Shaping a minibinder for a bacterial winged helix DNA-binding protein

A phenylalanine on a helix of the target, a bacterial winged helix DNA-binding protein, offers a broad nonpolar surface in a site that also includes charged side chains and a loop with two consecutive prolines.

Target sequence: MAATAREFKTQTDAAVEFLEFFYPIHYKLGMTLEDALRSGTLTRKQVAILWLIRSEGKGKSMRRKDIEQRIATWFEVSSSAITKALRAMARPPLGFVQVVEDPRSGREKLVRLTAKGERFLSTMVAEGENFIRTILDHLTAEEARTGSHFLSRVTEVLDQLRVDRDALNNKR

Starting binder sequence: SSASSLLFLAYLDILQIALEESEEIEDDGEKNGKSEEEIEKEIEELGKVMDAFDDAFYDAYDKIKKQ

Predicted complex (target, then binder):
């Protein structure tokens, strides 16, 4: 395949090129990372829940309802499937989370990372970063910076497109 | 490093074996008519064994990462 540094003459040319690389990158990068982490040990839903609590939680905790709402934007998932994922993570041998009552509300549940859960997630992230660094060692610093900037900009655009769609759906 | 990554992969293998053992404890307990309390006690004992493995793993992992 030709290098991605070629100049594009139209946006349609760029879109074709990006699509042609999407699937090889997904399978080569994603599957290799999953093999390195043995992704079958935790389900994708379980990893997503740990990630959410770490990234969006307060004091390493997150309301169960907020987890359900946020996960639903990522996966087609039932409330019962989330309950099963949390139970498996809360019990031995995992023990990555605790489900506790919110001290300010007797009816709401908080899901909190345990020290074991924090340590496991940090280790998994560190190992993923090590793998990505083996790829970056074969790239220039400029390629790494440009690639990171591109992904950041795509994320911002996707967020804006969702906001715009939501605003149009709410206006008449 | 390669050594820390291999150690983490081995840990994930052990964790998977422990997950399978916990399922076996539940399945055998149900077949043999054990109470939920008896089954939970066996699961907790498995957890204590895994806590010892976790401690040993992270001790070794941290030492390798310092190099």
């Amino acid at each position: 395949m030709a290098a991605t540094a070629r100049e594009f003459k139209t946006q349609t040319d760029a879109a074709v090129e990006f699509l042609e690389f999407f699937y090889p990158i997904h399978y080569k990068l994603g599957m290799t990372l999953e093999d390195a982490l043995r992704s079958g040990t935790l389900t994708r839903k379980q990893v997503a829940i740990l990630w959410l609590i770490r990234s969006e939680g307060k004091g390493k905790s997150m309301r169960r309802k907020d987890i359900e709402q946020r996960i639903a934007t990522w996966f087609e998932v039932s409330s019962s499937a989330i309950t099963k994922a949390l139970r498996a993570m809360a019990r031995p041998p995992l023990g990555f989370v605790q489900v506790v009552e919110d001290p300010r509300s007797g009816r709401e549940k908080l899901v909190r990372l345990t020290a074991k859960g924090e340590r496991f997630l940090s280790t998994m992230v560190a190992e993923g970063e090590n793998f990505i660094r083996t790829i970056l060692d074969h790239l220039t610093a400029e390629e790494a910076r440009t690639g990171s900037h591109f992904l950041s900009r795509v994320t911002e655009v996707l967020d804006q497109l969702r906001v715009d769609r939501d605003a149009l759906n709410n206006k008449r | 490093s390669s050594a820390s990554s291999l150690l983490f992969l081995a840990y994930l293998d052990i964790l998977q074996i422990a997950l399978e053992e916990s399922e076996e404890i539940e399945d055998d307990g149900e077949k043999n008519g054990k109470s939920e309390e008896e089954i939970e006690k066996e699961i907790e004992e498995l957890g204590k064994v895994m806590d010892a493995f976790d401690d040993a793993f992270y001790d070794a992992y941290d030492k390798i990462k310092k190099q």

All structures and binding changes described here are computed, and none has been checked by measurement.

The binder has two helices. From the first, Phe8, Tyr11 and Leu12 gather around that phenylalanine, target Phe120, while Ser4 and Ser5 hydrogen-bond to target Glu127. From the second, Tyr61 also reaches Glu127, and Asp54 and Asp62 pair with target Lys116 and Arg119. Both helices meet the target loop running from Arg91 to Leu94. Each design below is made from the best so far, the incumbent, and compared with it.

Design 1. What happens when binder Glu40 and Tyr58 both change to Asn? Prediction: binding is about the same, and the starting design remains the incumbent. Position 40 gives up its salt bridge with target Arg91, while Asn58 rests against target Arg119 as the tyrosine did. Neither that salt bridge nor the large ring appears essential.

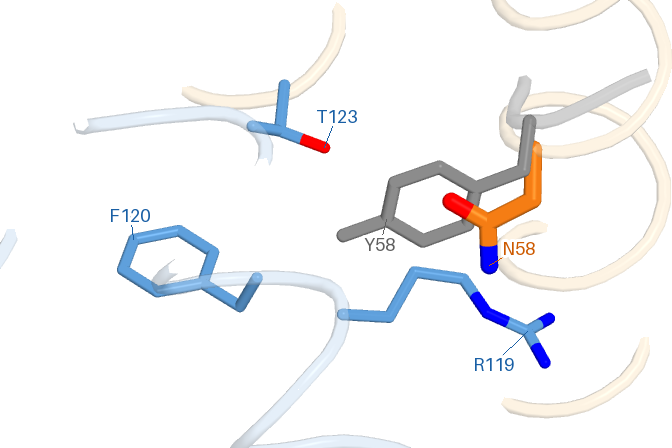
Binder Tyr58 to Asn beside target Arg119, Phe120 and Thr123, with the old side chain gray, the new one orange and target residues blue. These views use one predicted model apiece and draw its polar contacts as dashes; a bond that most other predictions lack is treated as absent in the text.

Design 2. How does the binder fare with Ala18 to Asn, Glu23 to Asp, Glu26 to Leu and Met50 to Gln? Prediction: it binds more tightly, and all four substitutions carry forward. Asn18 and Gln50 keep their predecessors' contact with target Pro93, and position 23 still has no lasting partner. Leu26 packs against target Arg91, which loses its salt bridges to binder positions 26 and 40, and binder Phe57 settles onto target Thr123. The added packing may outweigh the lost charge pairs, though no single substitution can be credited.

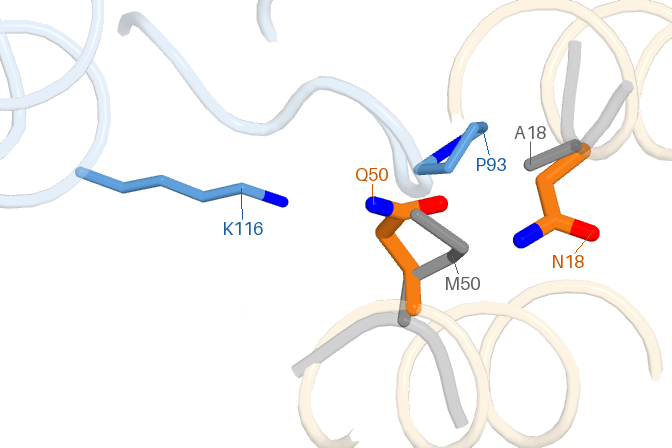
Binder Met50 to Gln and Ala18 to Asn, with target Pro93 and Lys116.

Design 3. What follows from Asp54 to Tyr and Tyr61 to His on the binder's second helix? Prediction: this design binds far more weakly. Tyr54 touches target Lys116 but cannot supply the former salt bridge. His61 loses the tyrosine's packing against target Thr123 and Glu127 and its hydrogen bond to Glu127. Binder Ser4, Leu26 and Phe57 also lose contacts, and new polar interactions from Asp51 and Tyr58 apparently cannot compensate.

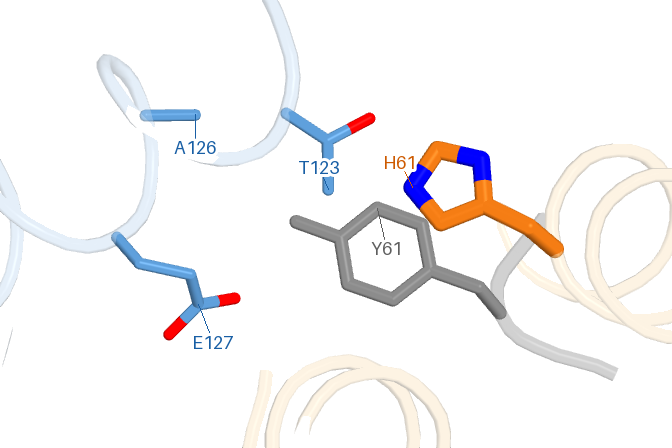
Binder Tyr61 to His near target Thr123, Ala126 and Glu127.

Design 4. And if binder Ser22 changes to Asn and Phe57 to Met? Prediction: binding is much weaker. Asn22 makes fuller contact with target Pro93 than the serine did, but flexible Met57 does not take over the ring's place on target Thr123. Binder Ser4 and Leu26 lose contacts while Asp51 and Tyr58 gain some, so the cost may be spread across the interface.

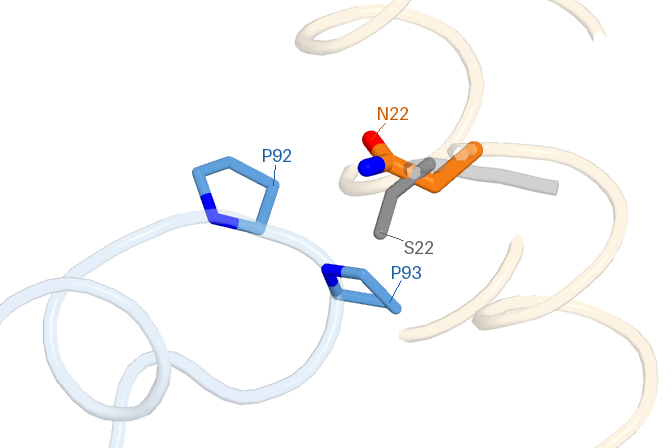
Binder Ser22 to Asn beside target Pro92 and Pro93.

Design 5. What is the effect of Phe57 to Tyr with Lys65 to Glu? Prediction: the binder holds more weakly. Tyr57 only grazes target Thr123, and Glu65 places a negative charge near target Glu127. Poorer packing and charge repulsion are both plausible causes, despite a new salt bridge from binder Asp51 to target Lys116.

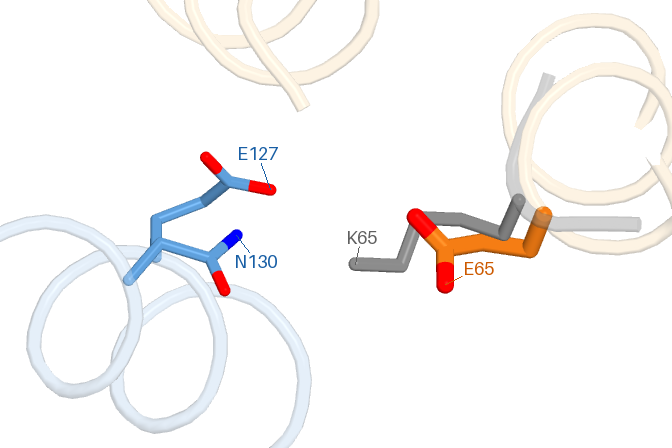
Binder Lys65 to Glu, with target Glu127 and Asn130.

Design 6. How do Leu9 to Gln and Ile43 to Leu affect the binder? Prediction: it binds more tightly and becomes the incumbent. Leu9 had only brushed target Ala36 and Ser39, whereas the amide of Gln9 hydrogen-bonds to Ser39. Leu43 maintains the packing against target Pro92, and binder Asp51 gains a salt bridge with target Lys116. A polar side chain seems well matched to the serine, although the two substitutions are not tested separately.

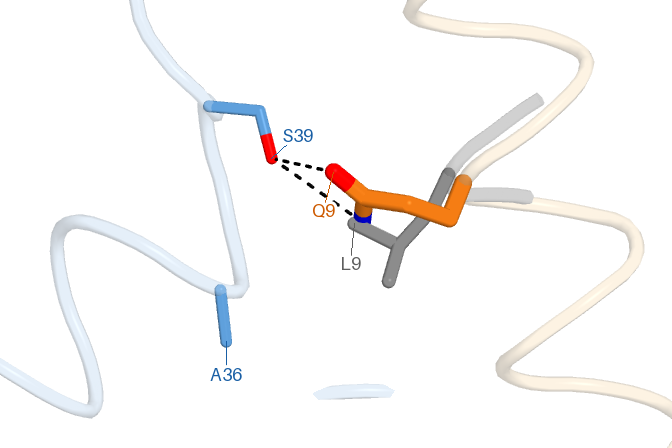
Binder Leu9 to Gln next to target Ala36 and Ser39.

Design 7. What comes of pairing Gln16 to His with Tyr61 to Ser? Prediction: the design binds more weakly. His16 gains packing against target Thr41, and binder Gln9 adds a hydrogen bond to the backbone of target Ala36. Serine, however, is much shorter than tyrosine, and position 61 lets go of target Thr123 and Glu127. That loss probably outweighs the gains.

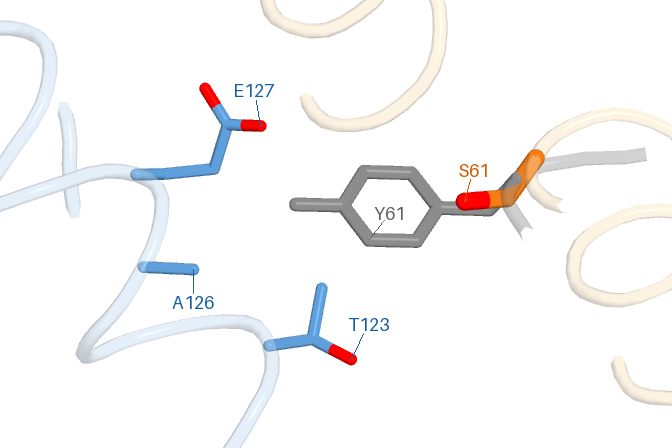
Binder Tyr61 to Ser, with target Thr123, Ala126 and Glu127.

Design 8. Does binding change with Leu19 to Phe and Tyr61 to His? Prediction: it weakens. Binder Phe19 stays on target Pro93 and Leu94 but exchanges Thr41 for Ala88, and binder Asp23 pairs with target Arg91. His61 hydrogen-bonds to target Glu127 this time, yet lacks the tyrosine's packing. The hydrogen bond alone may be insufficient, though Phe19 could also contribute.

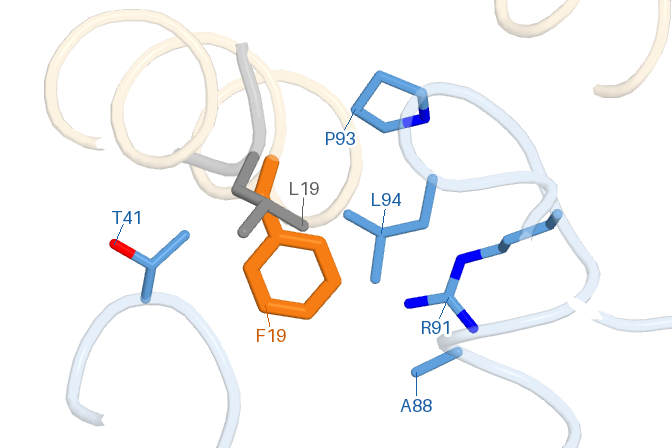
Binder Leu19 to Phe among target Thr41, Ala88, Arg91, Pro93 and Leu94.

Design 9. What does the single binder substitution Ser4 to Phe do? Prediction: the design binds far more weakly. The serine hydroxyl donated a hydrogen bond to target Glu127. Phenylalanine cannot, and its bulky ring merely skims Glu127 and Asn130. With no other substitution involved, this suggests that a small hydrogen-bond donor suits this polar spot.

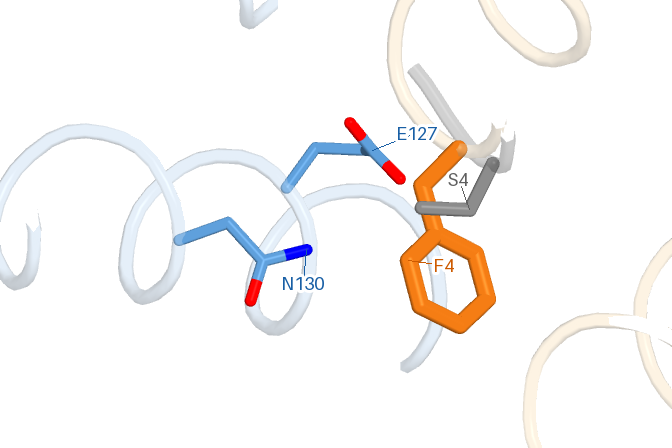
Binder Ser4 to Phe beside target Glu127 and Asn130.

Design 10. Where do Leu19 to Met, Leu26 to Ile, Tyr61 to Phe and Asp62 to Phe lead? Prediction: binding is much weaker. Binder Met19 and Ile26 retain the leucines' partners. Phe61 preserves the ring packing but has no hydroxyl for target Glu127, and Phe62 forfeits the salt bridge with target Arg119. These two polar losses are the likeliest explanation, even though binder Asp23 and Lys65 form new salt bridges.

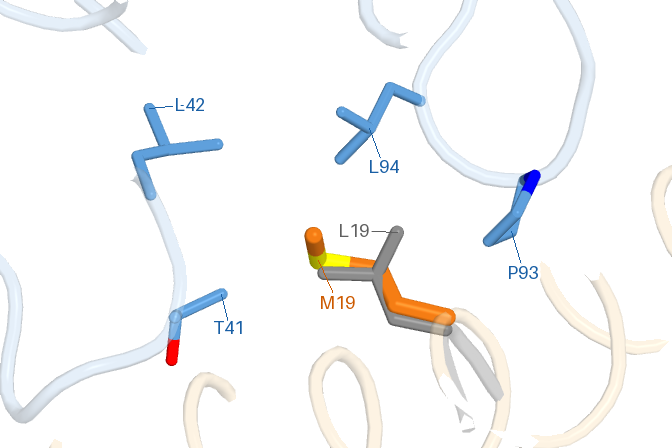
Binder Leu19 to Met, with target Thr41, Leu42, Pro93 and Leu94.

Design 11. What if binder Gln9 returns to Leu while Asp62 changes to Ile? Prediction: the design binds more weakly. The hydrogen bond to target Ser39 and the salt bridge to target Arg119 both disappear. Neither nonpolar replacement finds a stable contact, so there seems to be nothing to repay the loss.

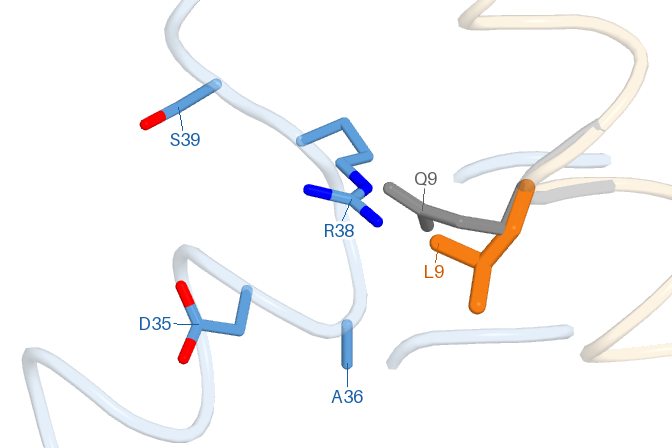
Binder Gln9 to Leu near target Asp35, Ala36, Arg38 and Ser39.

Design 12. How about Gln9 to Leu with Leu15 to Ile, Ser22 to Ala and Ala60 to Glu? Prediction: binding is weaker. Position 9 again loses its bond to target Ser39, and binder Asp51 parts from target Lys116. Ile15, which branches closer to the backbone than leucine, keeps target Thr41 but trades Leu94 for Phe120. Binder positions 22 and 60 make little or no contact before or after, so the other changes are the more visible suspects.

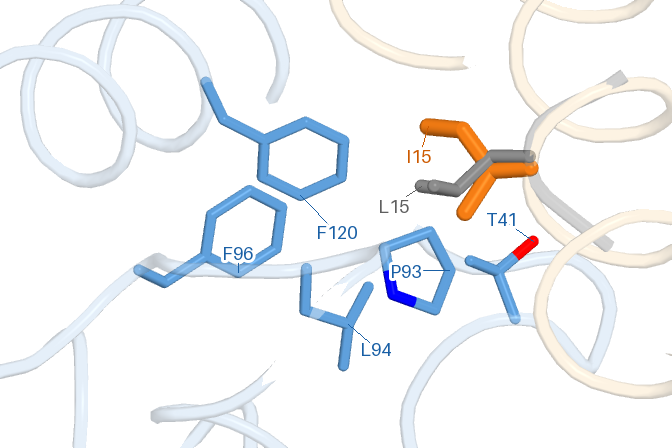
Binder Leu15 to Ile among target Thr41, Pro93, Leu94, Phe96 and Phe120.

Design 13. What results from shortening binder Leu19 to Val? Prediction: binding is essentially unchanged, and the incumbent keeps its leucine. Valine no longer reaches target Thr41 but still lies against Pro93 and Leu94. Covering this nonpolar stretch of loop appears to be enough at position 19.

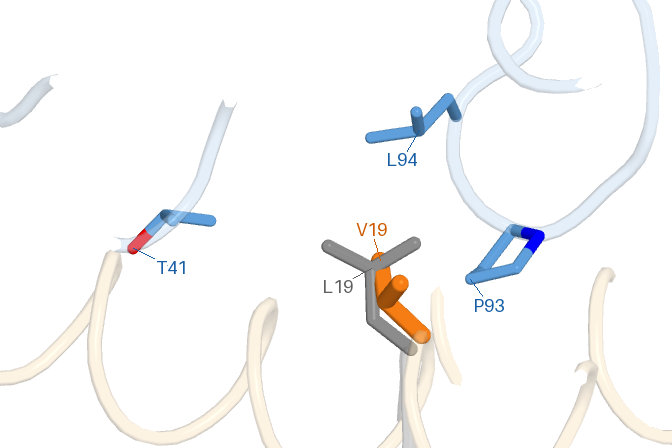
Binder Leu19 to Val beside target Thr41, Pro93 and Leu94.

Design 14. How does the binder respond to Leu12 to Phe, Gln16 to Tyr, Leu26 to Phe and Lys65 to Leu? Prediction: it binds more weakly. Phe12 adds target Ser39 to its packing partners but loses a backbone hydrogen bond to Thr41. Tyr16 leans on Thr41, Phe26 stays on target Arg91, and Leu65 drops a faint contact with target Asn130. The larger rings may disturb the fit around Thr41, but the contacts do not single out a cause.

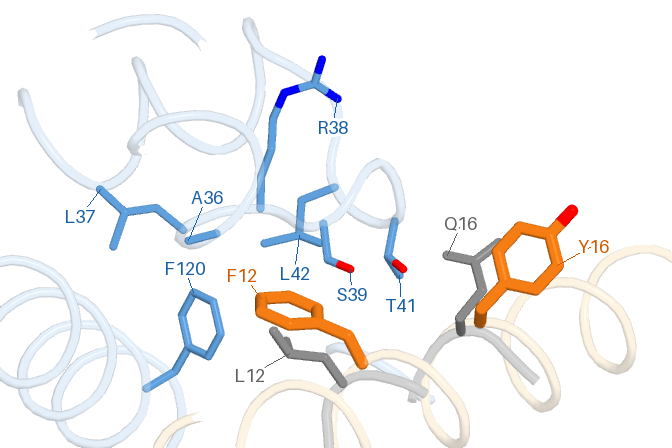
Binder Leu12 to Phe and Gln16 to Tyr, with target Ala36 through Ser39, Thr41, Leu42 and Phe120.

Design 15. What does Phe57 to Thr do by itself? Prediction: the design binds more weakly. The small threonine loses contact with target Thr123, and binder Tyr61 stops packing against target Glu127, although binder Ser4 gains a hydrogen bond to target Asn130. The Phe57 ring may both cover Thr123 and support Tyr61, one helical turn away.

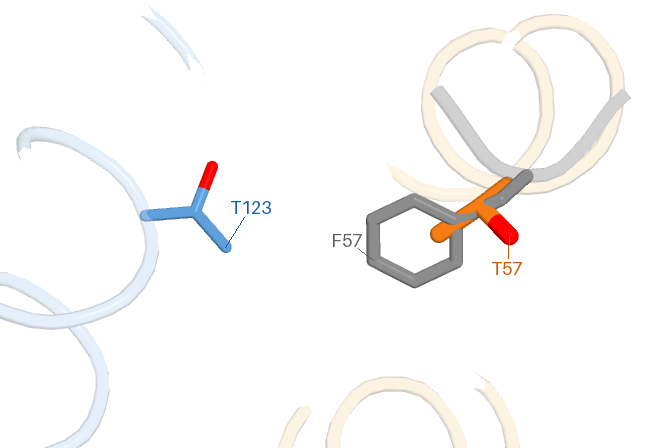
Binder Phe57 to Thr opposite target Thr123.

Design 16. What happens with Phe8 to Val, Gln16 to Tyr, Tyr61 to Asn and Lys65 to Asn? Prediction: binding is far weaker. Binder Val8 still meets target Met124 and Glu127 but no longer spans to Phe120 and Thr123. Asn61 loses all the tyrosine's contacts, while positions 16 and 65 offer little either way. Removing two rings from the same target helix probably accounts for much of the drop.

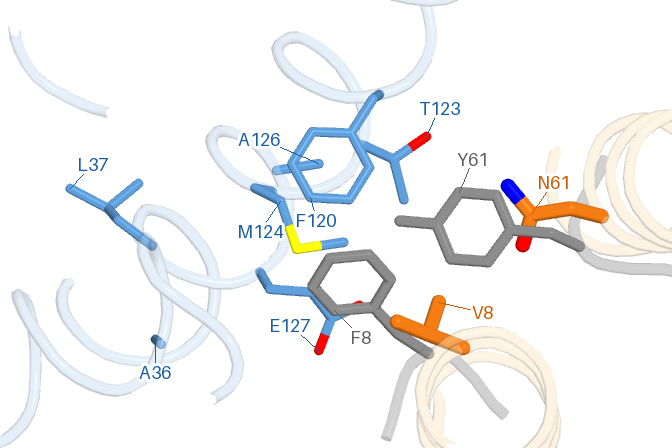
Binder Phe8 to Val and Tyr61 to Asn, with target residues including Phe120, Thr123, Met124 and Glu127.

Design 17. What is the effect of Gln16 to Lys alone? Prediction: the design binds more tightly and replaces the incumbent. Where glutamine only grazed target Gly40 and Thr41, the long lysine side chain lies against Thr41, with no salt bridge evident. Binder Gln9 also gains hydrogen bonds to the backbone of target Asp35 and Ala36, so the benefit may come from better seating along this whole stretch.

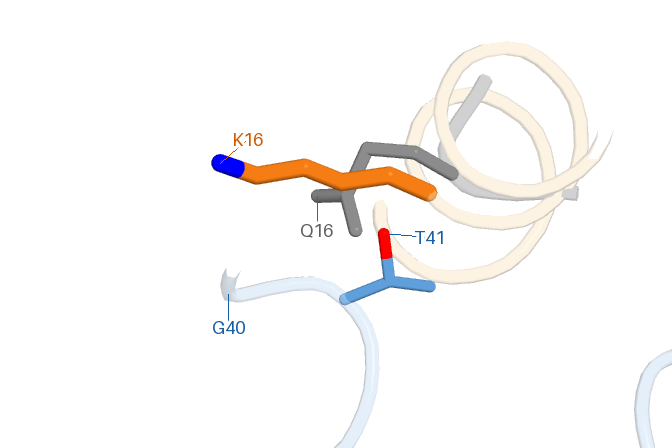
Binder Gln16 to Lys beside target Gly40 and Thr41.

Design 18. What comes of Leu19 to Phe, Leu43 to Pro, Tyr61 to Phe and Asp62 to Asn? Prediction: this design binds far more weakly. No reliable bound arrangement emerges, so new contacts cannot explain the result. On chemical grounds, proline may disrupt the binder's second helix, Phe61 lacks the hydroxyl that bonded to target Glu127, and Asn62 lacks the charge that paired with target Arg119.

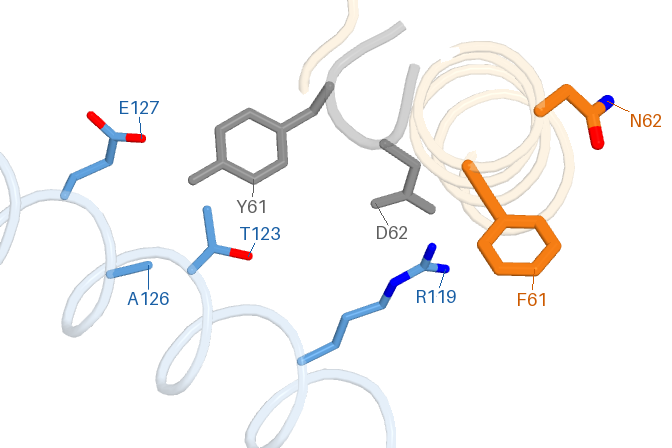
Binder Tyr61 to Phe and Asp62 to Asn, overlaid on the incumbent's pose beside target Arg119, Thr123, Ala126 and Glu127.

The best overall is design 17, which is predicted to bind far more tightly than the starting binder. It carries Leu9 to Gln, Gln16 to Lys, Ala18 to Asn, Glu23 to Asp, Glu26 to Leu, Ile43 to Leu and Met50 to Gln.

Final binder sequence: SSASSLLFQAYLDILKINLEESDEILDDGEKNGKSEEEIEKELEELGKVQDAFDDAFYDAYDKIKKQ

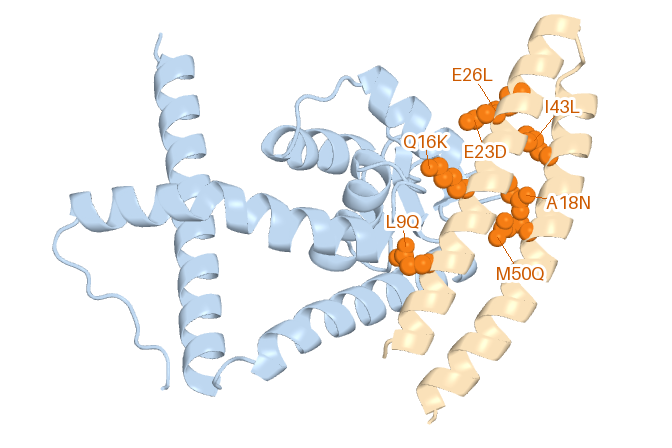
The final complex, with the target pale blue, the binder pale orange and side chains that differ from the start as orange spheres.

For this target, the predictions favor a nonpolar center, with binder Phe8, Tyr11 and Leu12 around target Phe120 and binder Phe57 against target Thr123. They favor tyrosine at binder position 61, where it supplies both a ring and a hydroxyl for target Glu127. Every design that replaces it is predicted to bind more weakly, though each carries other substitutions too.

Around that center, they favor matched polar partners: small donors at binder positions 4 and 5 for target Glu127, glutamine at 9 for target Ser39 and the nearby backbone, and aspartates at 51, 54 and 62 for target Lys116 and Arg119. Along the target's loops, they favor lysine at binder position 16 and aliphatic side chains at 15, 19, 26 and 43, with valine tolerated at 19. They argue most directly against a bulky nonpolar residue at 4 or a small one at 57. Less certainly, they discourage shrinking Phe8, placing an acid near target Glu127, and trading hydrogen bonds or the salt bridges to Lys116 and Arg119 for hydrophobic bulk.